Engineer: The target is methylated-DNA--protein-cysteine methyltransferase, a bacterial DNA repair protein, and the binder is a nanobody.

Target sequence: MIRYKTFTSPLGTMLAAANEHGLTRVDFIDSKYMRPVDPDWQEDTKHPSLVACEKQLAEYFEGERAVFDLPLNPRGTPFQKRIWEEISGVAYGETIIYSELARRAGSPGSSRAAGAATGRNPIAIIVPCHRIVGADGSLTGYAGGLPRKTRLLELEGVLQGSLV

Starting nanobody: QVQLVESGGGLVQAGGSLRLSCAASGYTSGILRMGWFRQAPGKEREGVAAMYKAGDKALYADSVKGRFTISRDKGKNTVYLQMDSLKPEDTATYYCAALGFDDPLGTSYHWGQGTQVTVSS

The predicted pose of the binder on its target:
């Protein structure tokens, strides 16, 4: 049984979904791979993991949280899960490039496949795929859109805007 | 939606100090950073200093580095500009500005009404 809720954030409306084992999806409702809510899902605004998710994300956007403490249970292939696990190890305020991500996941030389798995991340921000960037420093892509990736990296101190 | 209120401007002799403050109210959860711009008569508005919510990271214009210090009250969405070793060329109207998460180009600010700083020689 999947339980879900929606909530506002400074970057737009988000949806979080969970089962009895943890969060299965956290994303912006207009994200590239966002699907319609399954008819079998049940809205549950009081589900403990969903309430904690909303609270911790609010703290993150206020600059008061750098590390999340939430149970995660994303679905995916073994390769995707390995990539998402390695992404989770990239610290707040730091980035790595896609080739390094592939190397850490045990698949050196598979940068394109690592990028595809990164884009399919079902747990936005908490699994910090915004911290994976191109070797030339370009942001390359983000399922929630490059403007959001820019703002997340600015929040974390990776990017600095100009004064004018 | 966001309202910014500045205070602390005034007249001071060269070499003196002033402390500006700016309090944000309204929809403050959408603010990514706050800062200060200034505009002297006949000149373009220029950025002076800015501070992000996270990590208390600060940006400074080269012309004020080492003389001005930006700081904030955690949790109150208030920023301060401590201006030391003031020079006549620092004379300007100083505006508080807030940059929101919802401006993907980073070019649109919410502005205060401004406070005058005059540095006499």
């Amino acid at each position: 049984m999947i339980r879900y809720k929606t909530f506002t954030s400074p970057l737009g409306t988000m949806l979080a979904a969970a089962n009895e084992h943890g969060l299965t999806r956290v994303d912006f409702i207009d994200s590239k791979y966002m699907r319609p809510v399954d008819p079998d899902w049940q809205e549950d605004t009081k589900h403990p993991s969903l309430v904690a998710c909303e609270k911790q994300l609010a703290e993150y956007f206020e600059g008061e949280r750098a590390v999340f403490d939430l149970p995660l249970n994303p679905r995916g292939t073994p390769f995707q899960k390995r990539i998402w696990e390695e992404i989770s190890g990239v610290a707040y305020g730091e980035t790595i490039i896609y080739s390094e991500l592939a190397r850490r996941a045990g698949s050196p030389g598979s940068s394109r496949a690592a990028g595809a798995a990164t884009g399919r991340n079902p747990i936005a921000i908490i699994v910090p795929c915004h911290r994976i960037v191109g070797a030339d420093g370009s942001l390359t892509g983000y399922a929630g859109g490059l403007p959001r990736k820019t703002r997340l990296l600015e929040l974390e101190g990776v990017l600095q805007g100009s004064l004018v | 939606q966001v309202q910014l209120v500045e205070s602390g401007g005034g007249l001071v002799q060269a070499g003196g100090s002033l402390r500006l403050s700016c309090a944000a109210s309204g929809y403050t959860s959408g603010i990514l950073r706050m800062g200060w711009f200034r505009q002297a008569p006949g000149k373009e508005r220029e950025g002076v200093a800015a501070m992000y919510k996270a990590g208390d990271k600060a940006l400074y214009a080269d012309s004020v580095k080492g003389r001005f210090t930006i700081s904030r009250d955690k949790g109150k969405n208030t920023v301060y500009l401590q201006m030391d070793s003031l020079k006549p060329e620092d004379t300007a109207t100083y505006y508080c500005a807030a940059l929101g998460f919802d401006d993907p180009l980073g070019t649109s600010y919410h502005w205060g009404q401004g406070t005058q700083v005059t540095v006499s020689s």

What is the site like?

Analyst: Numbering both chains sequentially, the target offers a loop around Pro10 and Leu11, one helix bearing Phe61 and Glu62, another bearing Arg151, Glu154 and Leu155, and a tail ending at Val164. Every effect rests on a computer model's assessment of the interface, so structures and outcomes are calculated, not measured. Mutated residues are always the binder's, and the partners they touch are the target's.

Engineer: The first trial makes L99Y and F101L in CDR3. Leu99 has no steady partner, while Phe101 lies against Pro10, Leu11, Phe61 and Leu155 and hydrogen-bonds through its backbone to Arg151. Briefly, their effect on binding?

Analyst: They impair it, as predicted, and no reliable pose emerges. Leucine may fill that hydrophobic patch less well, though Tyr99 could also be responsible.

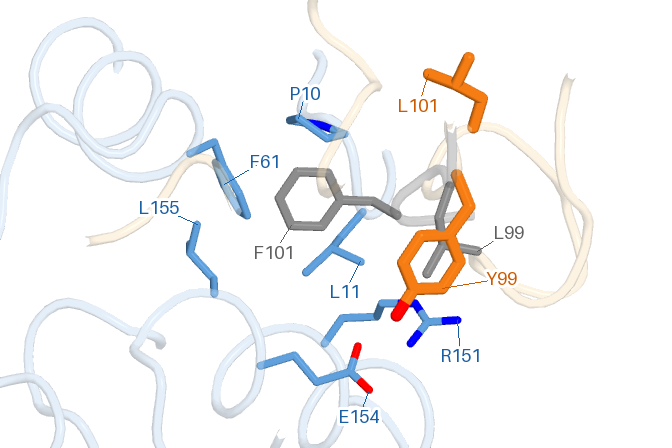
F101L and L99Y on the earlier pose near Pro10, Phe61 and Leu155, with old side chains gray, new ones orange and target residues blue. In every panel, a dashed line is a polar contact in that particular model; the description keeps to bonds found in a majority of the models.

Engineer: Ala54 in CDR2 touches Leu155. Does A54I, with F101A at the hydrophobic patch, reduce the binder's hold?

Analyst: Yes, the predicted hold is reduced, and the placement is uncertain. Alanine removes the ring, and isoleucine may crowd a snug spot.

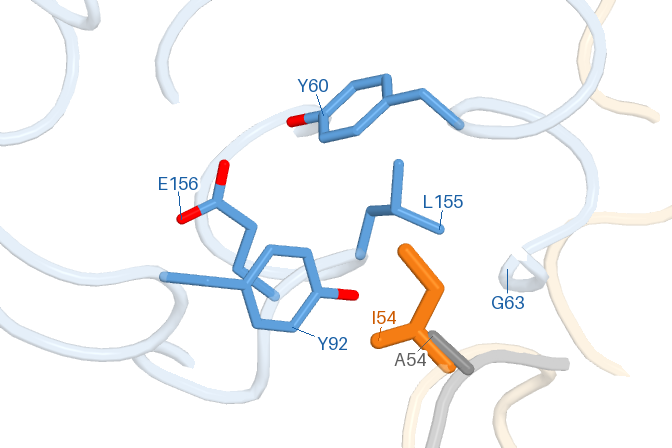
A54I on the earlier pose, near target Tyr92 and Leu155.

Engineer: Leu32 in CDR1 rests on Glu154 and Leu155, and Pro104 in CDR3 on Pro147. What's the verdict on L32A with P104S?

Analyst: Unfavorable: much weaker predicted binding, with no dependable pose. Both shed nonpolar surface, and losing proline may also loosen the loop.

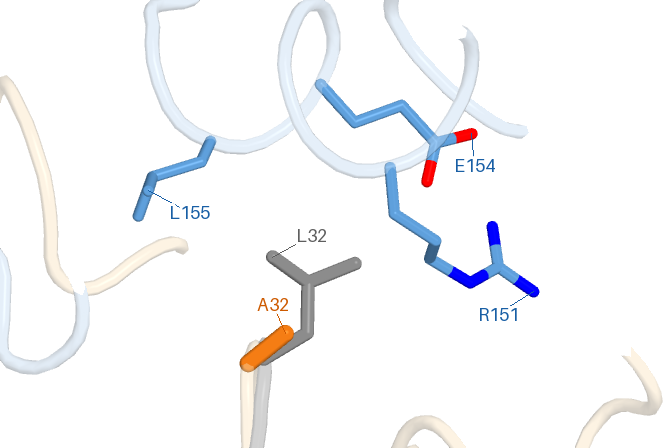
L32A on the earlier pose, near target Arg151, Glu154 and Leu155.

Engineer: Tyr52 in CDR2 leans on Glu154 and hydrogen-bonds to the Gly161 backbone, while Leu105 in CDR3 grazes Arg151. Up, down or flat for Y52R with L105M?

Analyst: Down in the prediction, without a settled pose. Arginine might seem to suit a glutamate, but perhaps it cannot replace a rigid ring bridging helix and tail.

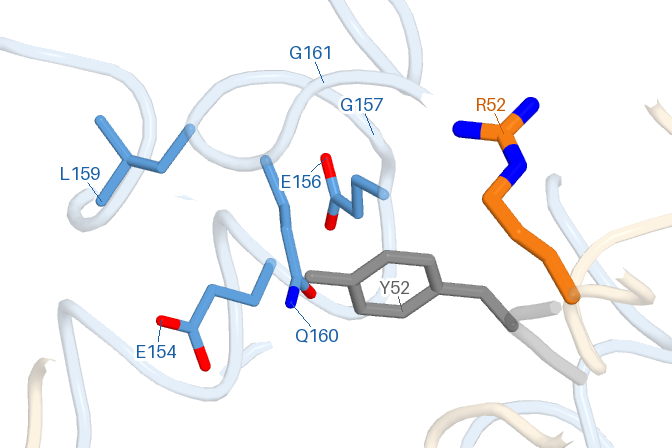
Y52R near target Glu154, Gln160 and Gly161.

Engineer: Gly30 in CDR1 only brushes Pro10, as Leu105 does Arg151. What do G30Y and L105I do to binding?

Analyst: They improve it in the model, giving a new lead. Tyr30 covers Ser9 and Pro10, Ile105 still just grazes Arg151, and the binder's Tyr109 gains a hydrogen bond to the Val164 backbone. The extra buried surface may help, though neither mutation is isolated.

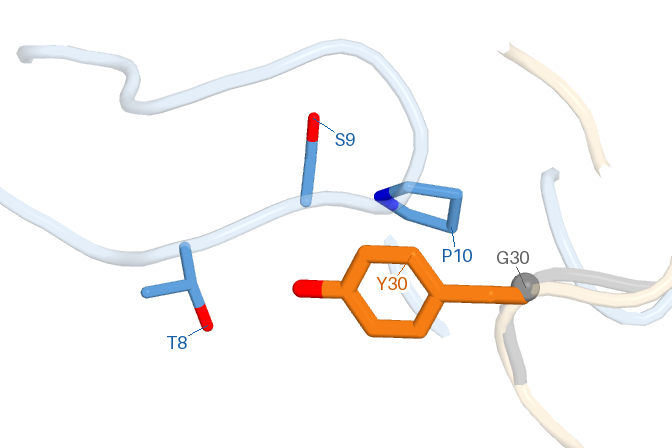
G30Y beside target Thr8, Ser9 and Pro10.

Engineer: In the current lead, Tyr30 covers that loop and Tyr52 hydrogen-bonds to both Glu154 and Gly161. Do Y30P and Y52L weaken the hold?

Analyst: Yes, the predicted hold falls sharply, and the pose is unresolved. Leucine has no side-chain group to make those bonds, and proline may distort CDR1.

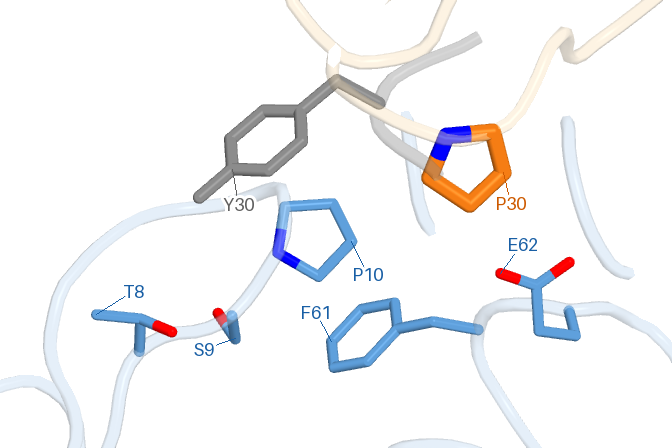
Y30P near target Ser9, Pro10 and Phe61.

Engineer: Y30I also replaces the ring over Ser9 and Pro10, and D103P changes a CDR3 residue whose backbone bonds to Arg151. The verdict?

Analyst: Unfavorable: weaker predicted binding. The pose shifts, putting Ile30 against Glu62, while Pro103 touches Pro10 and keeps the backbone bond. The binder's Lys53 gains contacts around Glu62, but its Leu32 leaves Glu154, and its Arg33 and Tyr52 lose bonds to Ser162 and Glu154. That exchange seems to cost more than it returns.

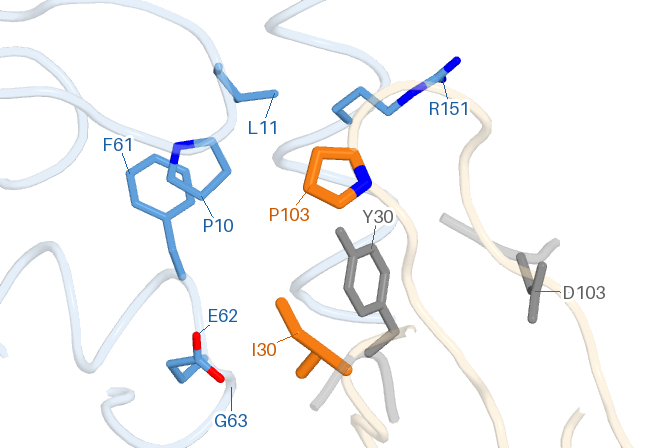
Y30I and D103P near target Pro10, Glu62 and Arg151, with the old binder laid onto the new pose.

Engineer: Tyr52 links Glu154 to Gly161, and Lys57 in CDR2 skims Gly157. Up, down or flat for Y52G with K57R?

Analyst: Far down, by prediction, with no trustworthy placement. Arginine preserves the charge, so I suspect the glycine, which removes the whole bridging side chain.

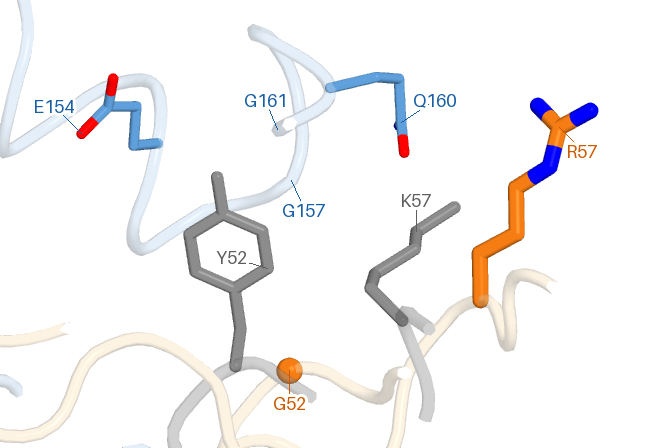
Y52G and K57R near target Glu154, Gly157 and Gly161.

Engineer: Ser29 in CDR1 lightly touches Pro10 and Glu62, and Phe101 occupies the hydrophobic patch. Briefly, S29Y with F101Y?

Analyst: They greatly impair predicted binding, and the pose is uncertain. A hydroxyl at 101 may be costly to bury, or Tyr29 may compete with neighboring Tyr30 for room.

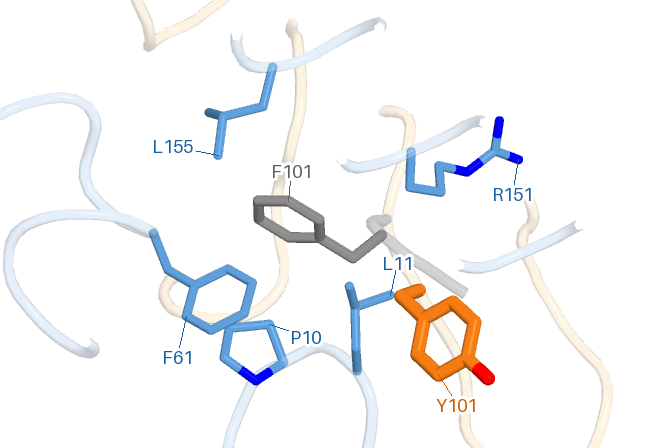
F101Y on the earlier pose, near target Leu11, Phe61 and Leu155.

Engineer: Tyr30 lies over Ser9 and Pro10, while Tyr109 in CDR3 touches Val164 and bonds to its backbone. Do Y30S and Y109A reduce the hold?

Analyst: No, the predicted hold becomes firmer, and this is now the current lead. Ser30 only brushes Pro10, and Ala109 has no steady partner. Elsewhere, the binder's Arg33 bonds to the Gly161 backbone, its Leu99 meets Arg151, and its Pro104 backbone bonds to Arg151. Removing bulk may let the loops seat better, and evidently neither tyrosine is essential.

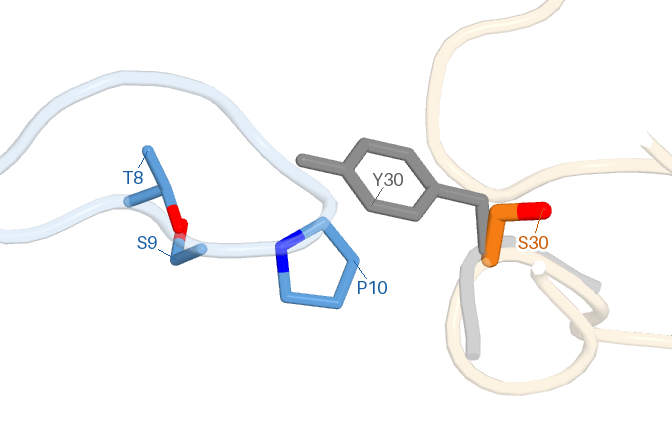
Y30S beside target Thr8, Ser9 and Pro10.

Engineer: Ser29 now hydrogen-bonds to Glu62, and Leu59 in CDR2 rests against Gln160 and Leu163. What's the verdict on S29Y with L59M?

Analyst: Favorable: stronger predicted binding, so both are carried forward. Tyr29 spreads across Pro10, Ala58, Phe61 and Glu62, while flexible Met59 keeps leucine's tail contacts and adds Ser162. Either could help. The earlier loss with S29Y may therefore reflect F101Y or the tyrosines then at 30 and 109.

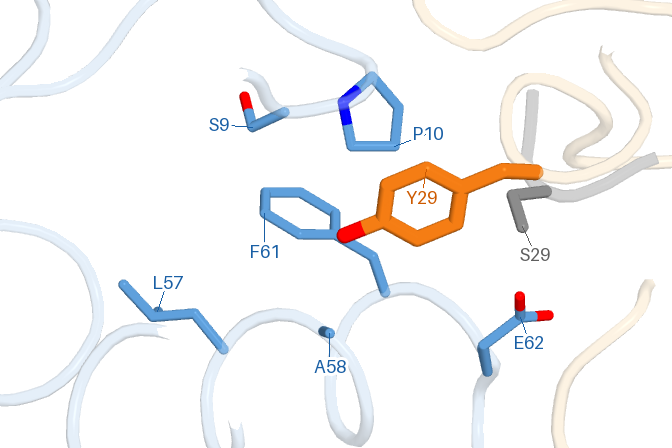
S29Y near target Pro10, Ala58, Phe61 and Glu62.

Engineer: Tyr27 in CDR1 skims Thr8 and Ser9, and Asp102 in CDR3 skims Pro10. Up, down or flat for Y27W with D102P?

Analyst: Steeply down in the model, with no reliable pose. Such light contacts don't explain it, though proline could bend the backbone beside the binder's Phe101.

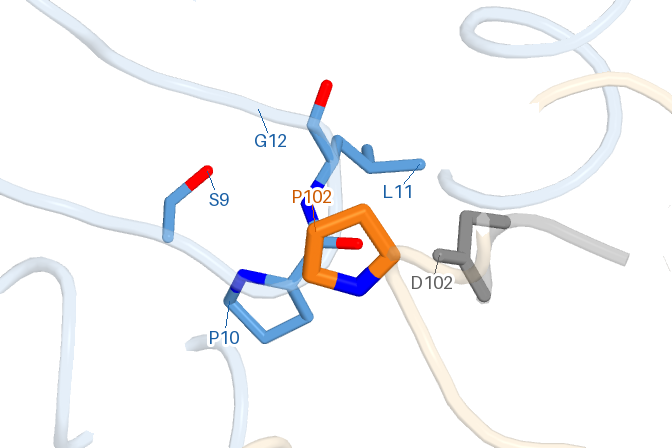
D102P on the earlier pose, near target Ser9, Pro10 and Leu11.

Engineer: Ser30 brushes Pro10, and Phe101 touches Pro10, Leu11, Phe61 and Leu155. What do S30Y and F101L do to binding?

Analyst: They impair it severely, as modelled. Leu101 trades Leu155 for closer contact with Arg151, and Tyr30 reaches Glu62, Gly63 and Leu155. The binder's Tyr29 loses Ala58, Phe61 and Glu62, suggesting that the new contacts come at the expense of a better arrangement.

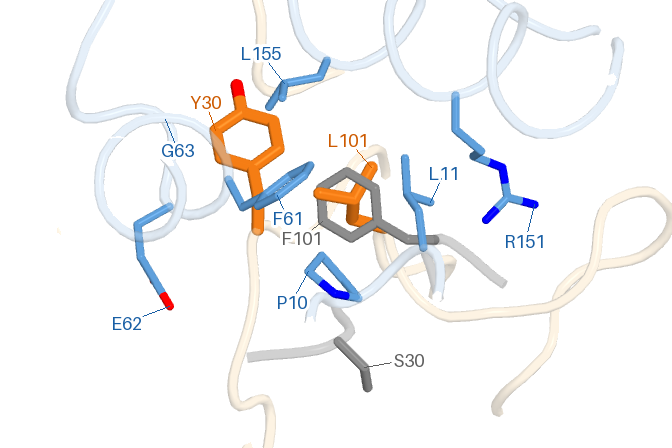
F101L and S30Y near target Phe61, Glu62 and Leu155.

Engineer: Tyr29 spans Pro10, Ala58, Phe61 and Glu62, while Ser30 hardly meets Pro10. Does Y29K with S30Y loosen the hold?

Analyst: Yes, the predicted hold is much reduced. Lys29 forms a salt bridge with Glu62, and Tyr30 takes over Pro10, Phe61 and Glu62. But the binder's Lys53 loses its own salt bridge there, and its Arg33 and Tyr52 lose bonds to Ser162 and Glu154. The new charge pair appears merely to replace an existing one.

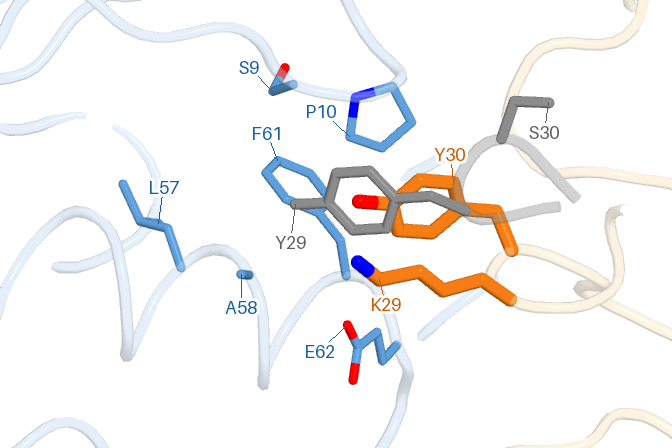
Y29K and S30Y near target Pro10, Phe61 and Glu62.

Engineer: Tyr29 and Phe101 both touch Pro10 and Phe61. The verdict on Y29N with F101L?

Analyst: Unfavorable: far weaker predicted binding. Asn29 keeps only Pro10. Leu101 still reaches the patch but loses the backbone bond to Arg151, and the binder's Tyr52 leaves Glu154. New hydrogen bonds from its Ser30 to the Phe61 and Glu62 backbones apparently cannot make up for two missing rings.

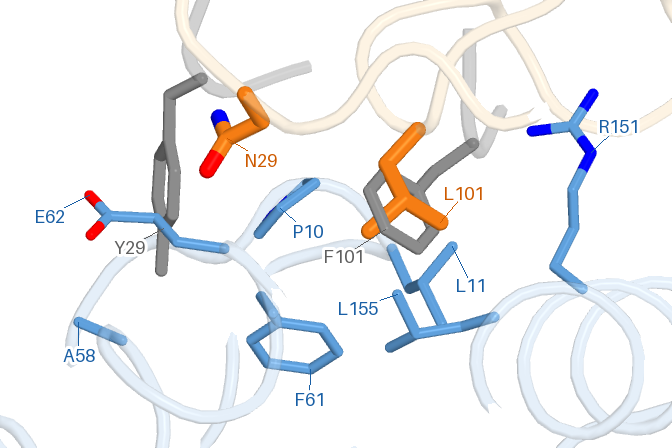
F101L and Y29N near target Pro10, Phe61 and Arg151.

Engineer: Phe101 sits in the patch, and its backbone bonds to Arg151, as does that of Asp103. Up, down or flat for F101W with D103N?

Analyst: Well down, the prediction says. Both backbone bonds survive, and Trp101 retains the patch and also lies against Arg151. However, the binder's Leu32 and Tyr52 lose interactions with Glu154, and its Leu99 leaves Arg151. The larger ring may prop the interface open, or neutralizing aspartate may weaken attraction to the arginine.

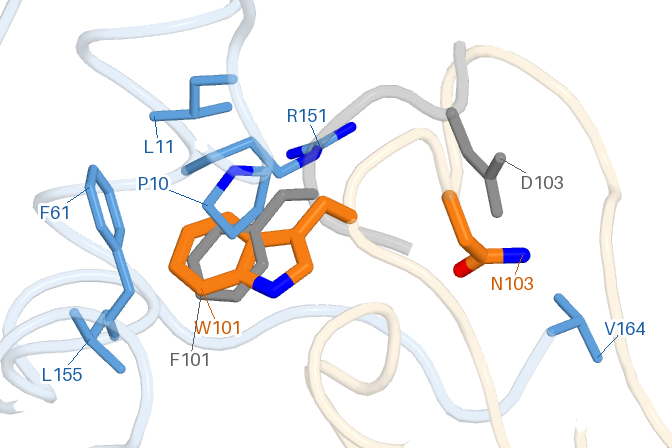
F101W and D103N near target Phe61, Arg151 and Leu155.

Engineer: Leu32 touches Glu154 and Leu155, the latter shared with Phe101. Briefly, L32F with F101L?

Analyst: They impair predicted binding heavily. Phe32 adds Arg151, while Leu101 adds Arg151 but loses Leu11, and the binder's Tyr29 again comes off Ala58, Phe61 and Glu62. A ring at 32 seems no substitute for one at 101.

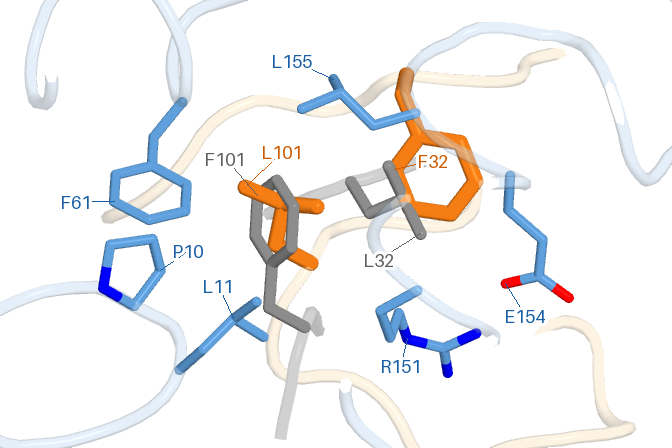
F101L and L32F near target Leu11, Glu154 and Leu155.

Engineer: Tyr29 spans Pro10, Ala58, Phe61 and Glu62, and Gly100 in CDR3 grazes Arg151. Do Y29F and G100A reduce the hold?

Analyst: Yes, the predicted hold drops greatly, with no settled pose. The contacts don't explain this. The hydroxyl may matter, or the loop may need glycine's small size and backbone freedom.

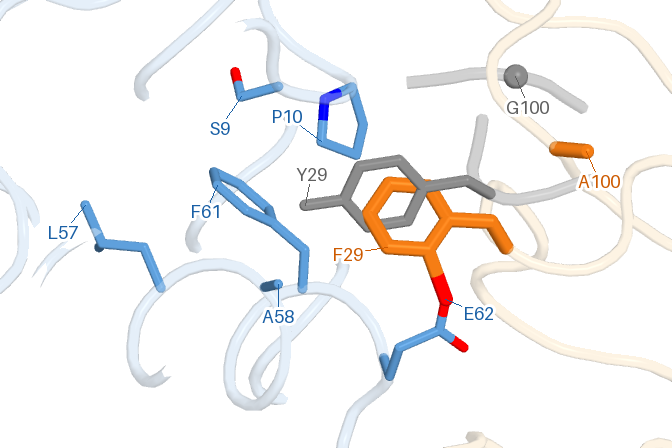
Y29F and G100A near target Pro10, Ala58 and Phe61.

Engineer: Which design is best overall?

Analyst: The lead from the S29Y and L59M trial, which also carries G30S, L105I and Y109A relative to the start. Its predicted binding is far better than the starting design's, and its interface is modelled with confidence.

Final sequence: QVQLVESGGGLVQAGGSLRLSCAASGYTYSILRMGWFRQAPGKEREGVAAMYKAGDKAMYADSVKGRFTISRDKGKNTVYLQMDSLKPEDTATYYCAALGFDDPIGTSAHWGQGTQVTVSS

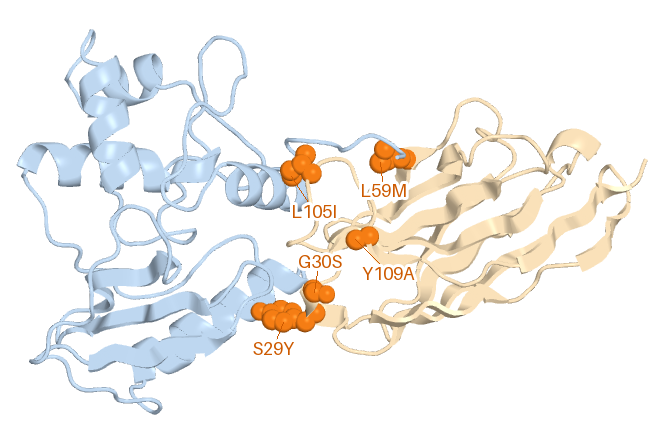
The final complex, with the target pale blue, the binder pale orange and side chains differing from the start as orange spheres.

Engineer: So what does this target want from a binder?

Analyst: The predictions favor two rings around the target's Pro10 and Phe61: phenylalanine at binder position 101, also reaching Leu11 and Leu155, and tyrosine at 29, beside a small serine at 30. Along the helices, they favor nonpolar Leu32 and small Ala54 against Leu155, Tyr52 bonding to Glu154 and Gly161, and positive Lys53 paired with Glu62. CDR3 offers Arg151 backbone hydrogen bonds from 101, 103 and 104, with Leu99 alongside and Ile105 against Pro147 and Thr150. The target's tail takes backbone bonds from Arg33 and Lys57 and nonpolar cover from Met59 and framework Phe37.

They disfavor replacing Phe101, Tyr52 or Tyr29, putting a ring at 30 once Tyr29 is in place, and adding prolines to the loops. Every mutation comes paired with another, so these preferences are inferences, but the predictions repeatedly favor preserving this network over gaining contacts that disturb it.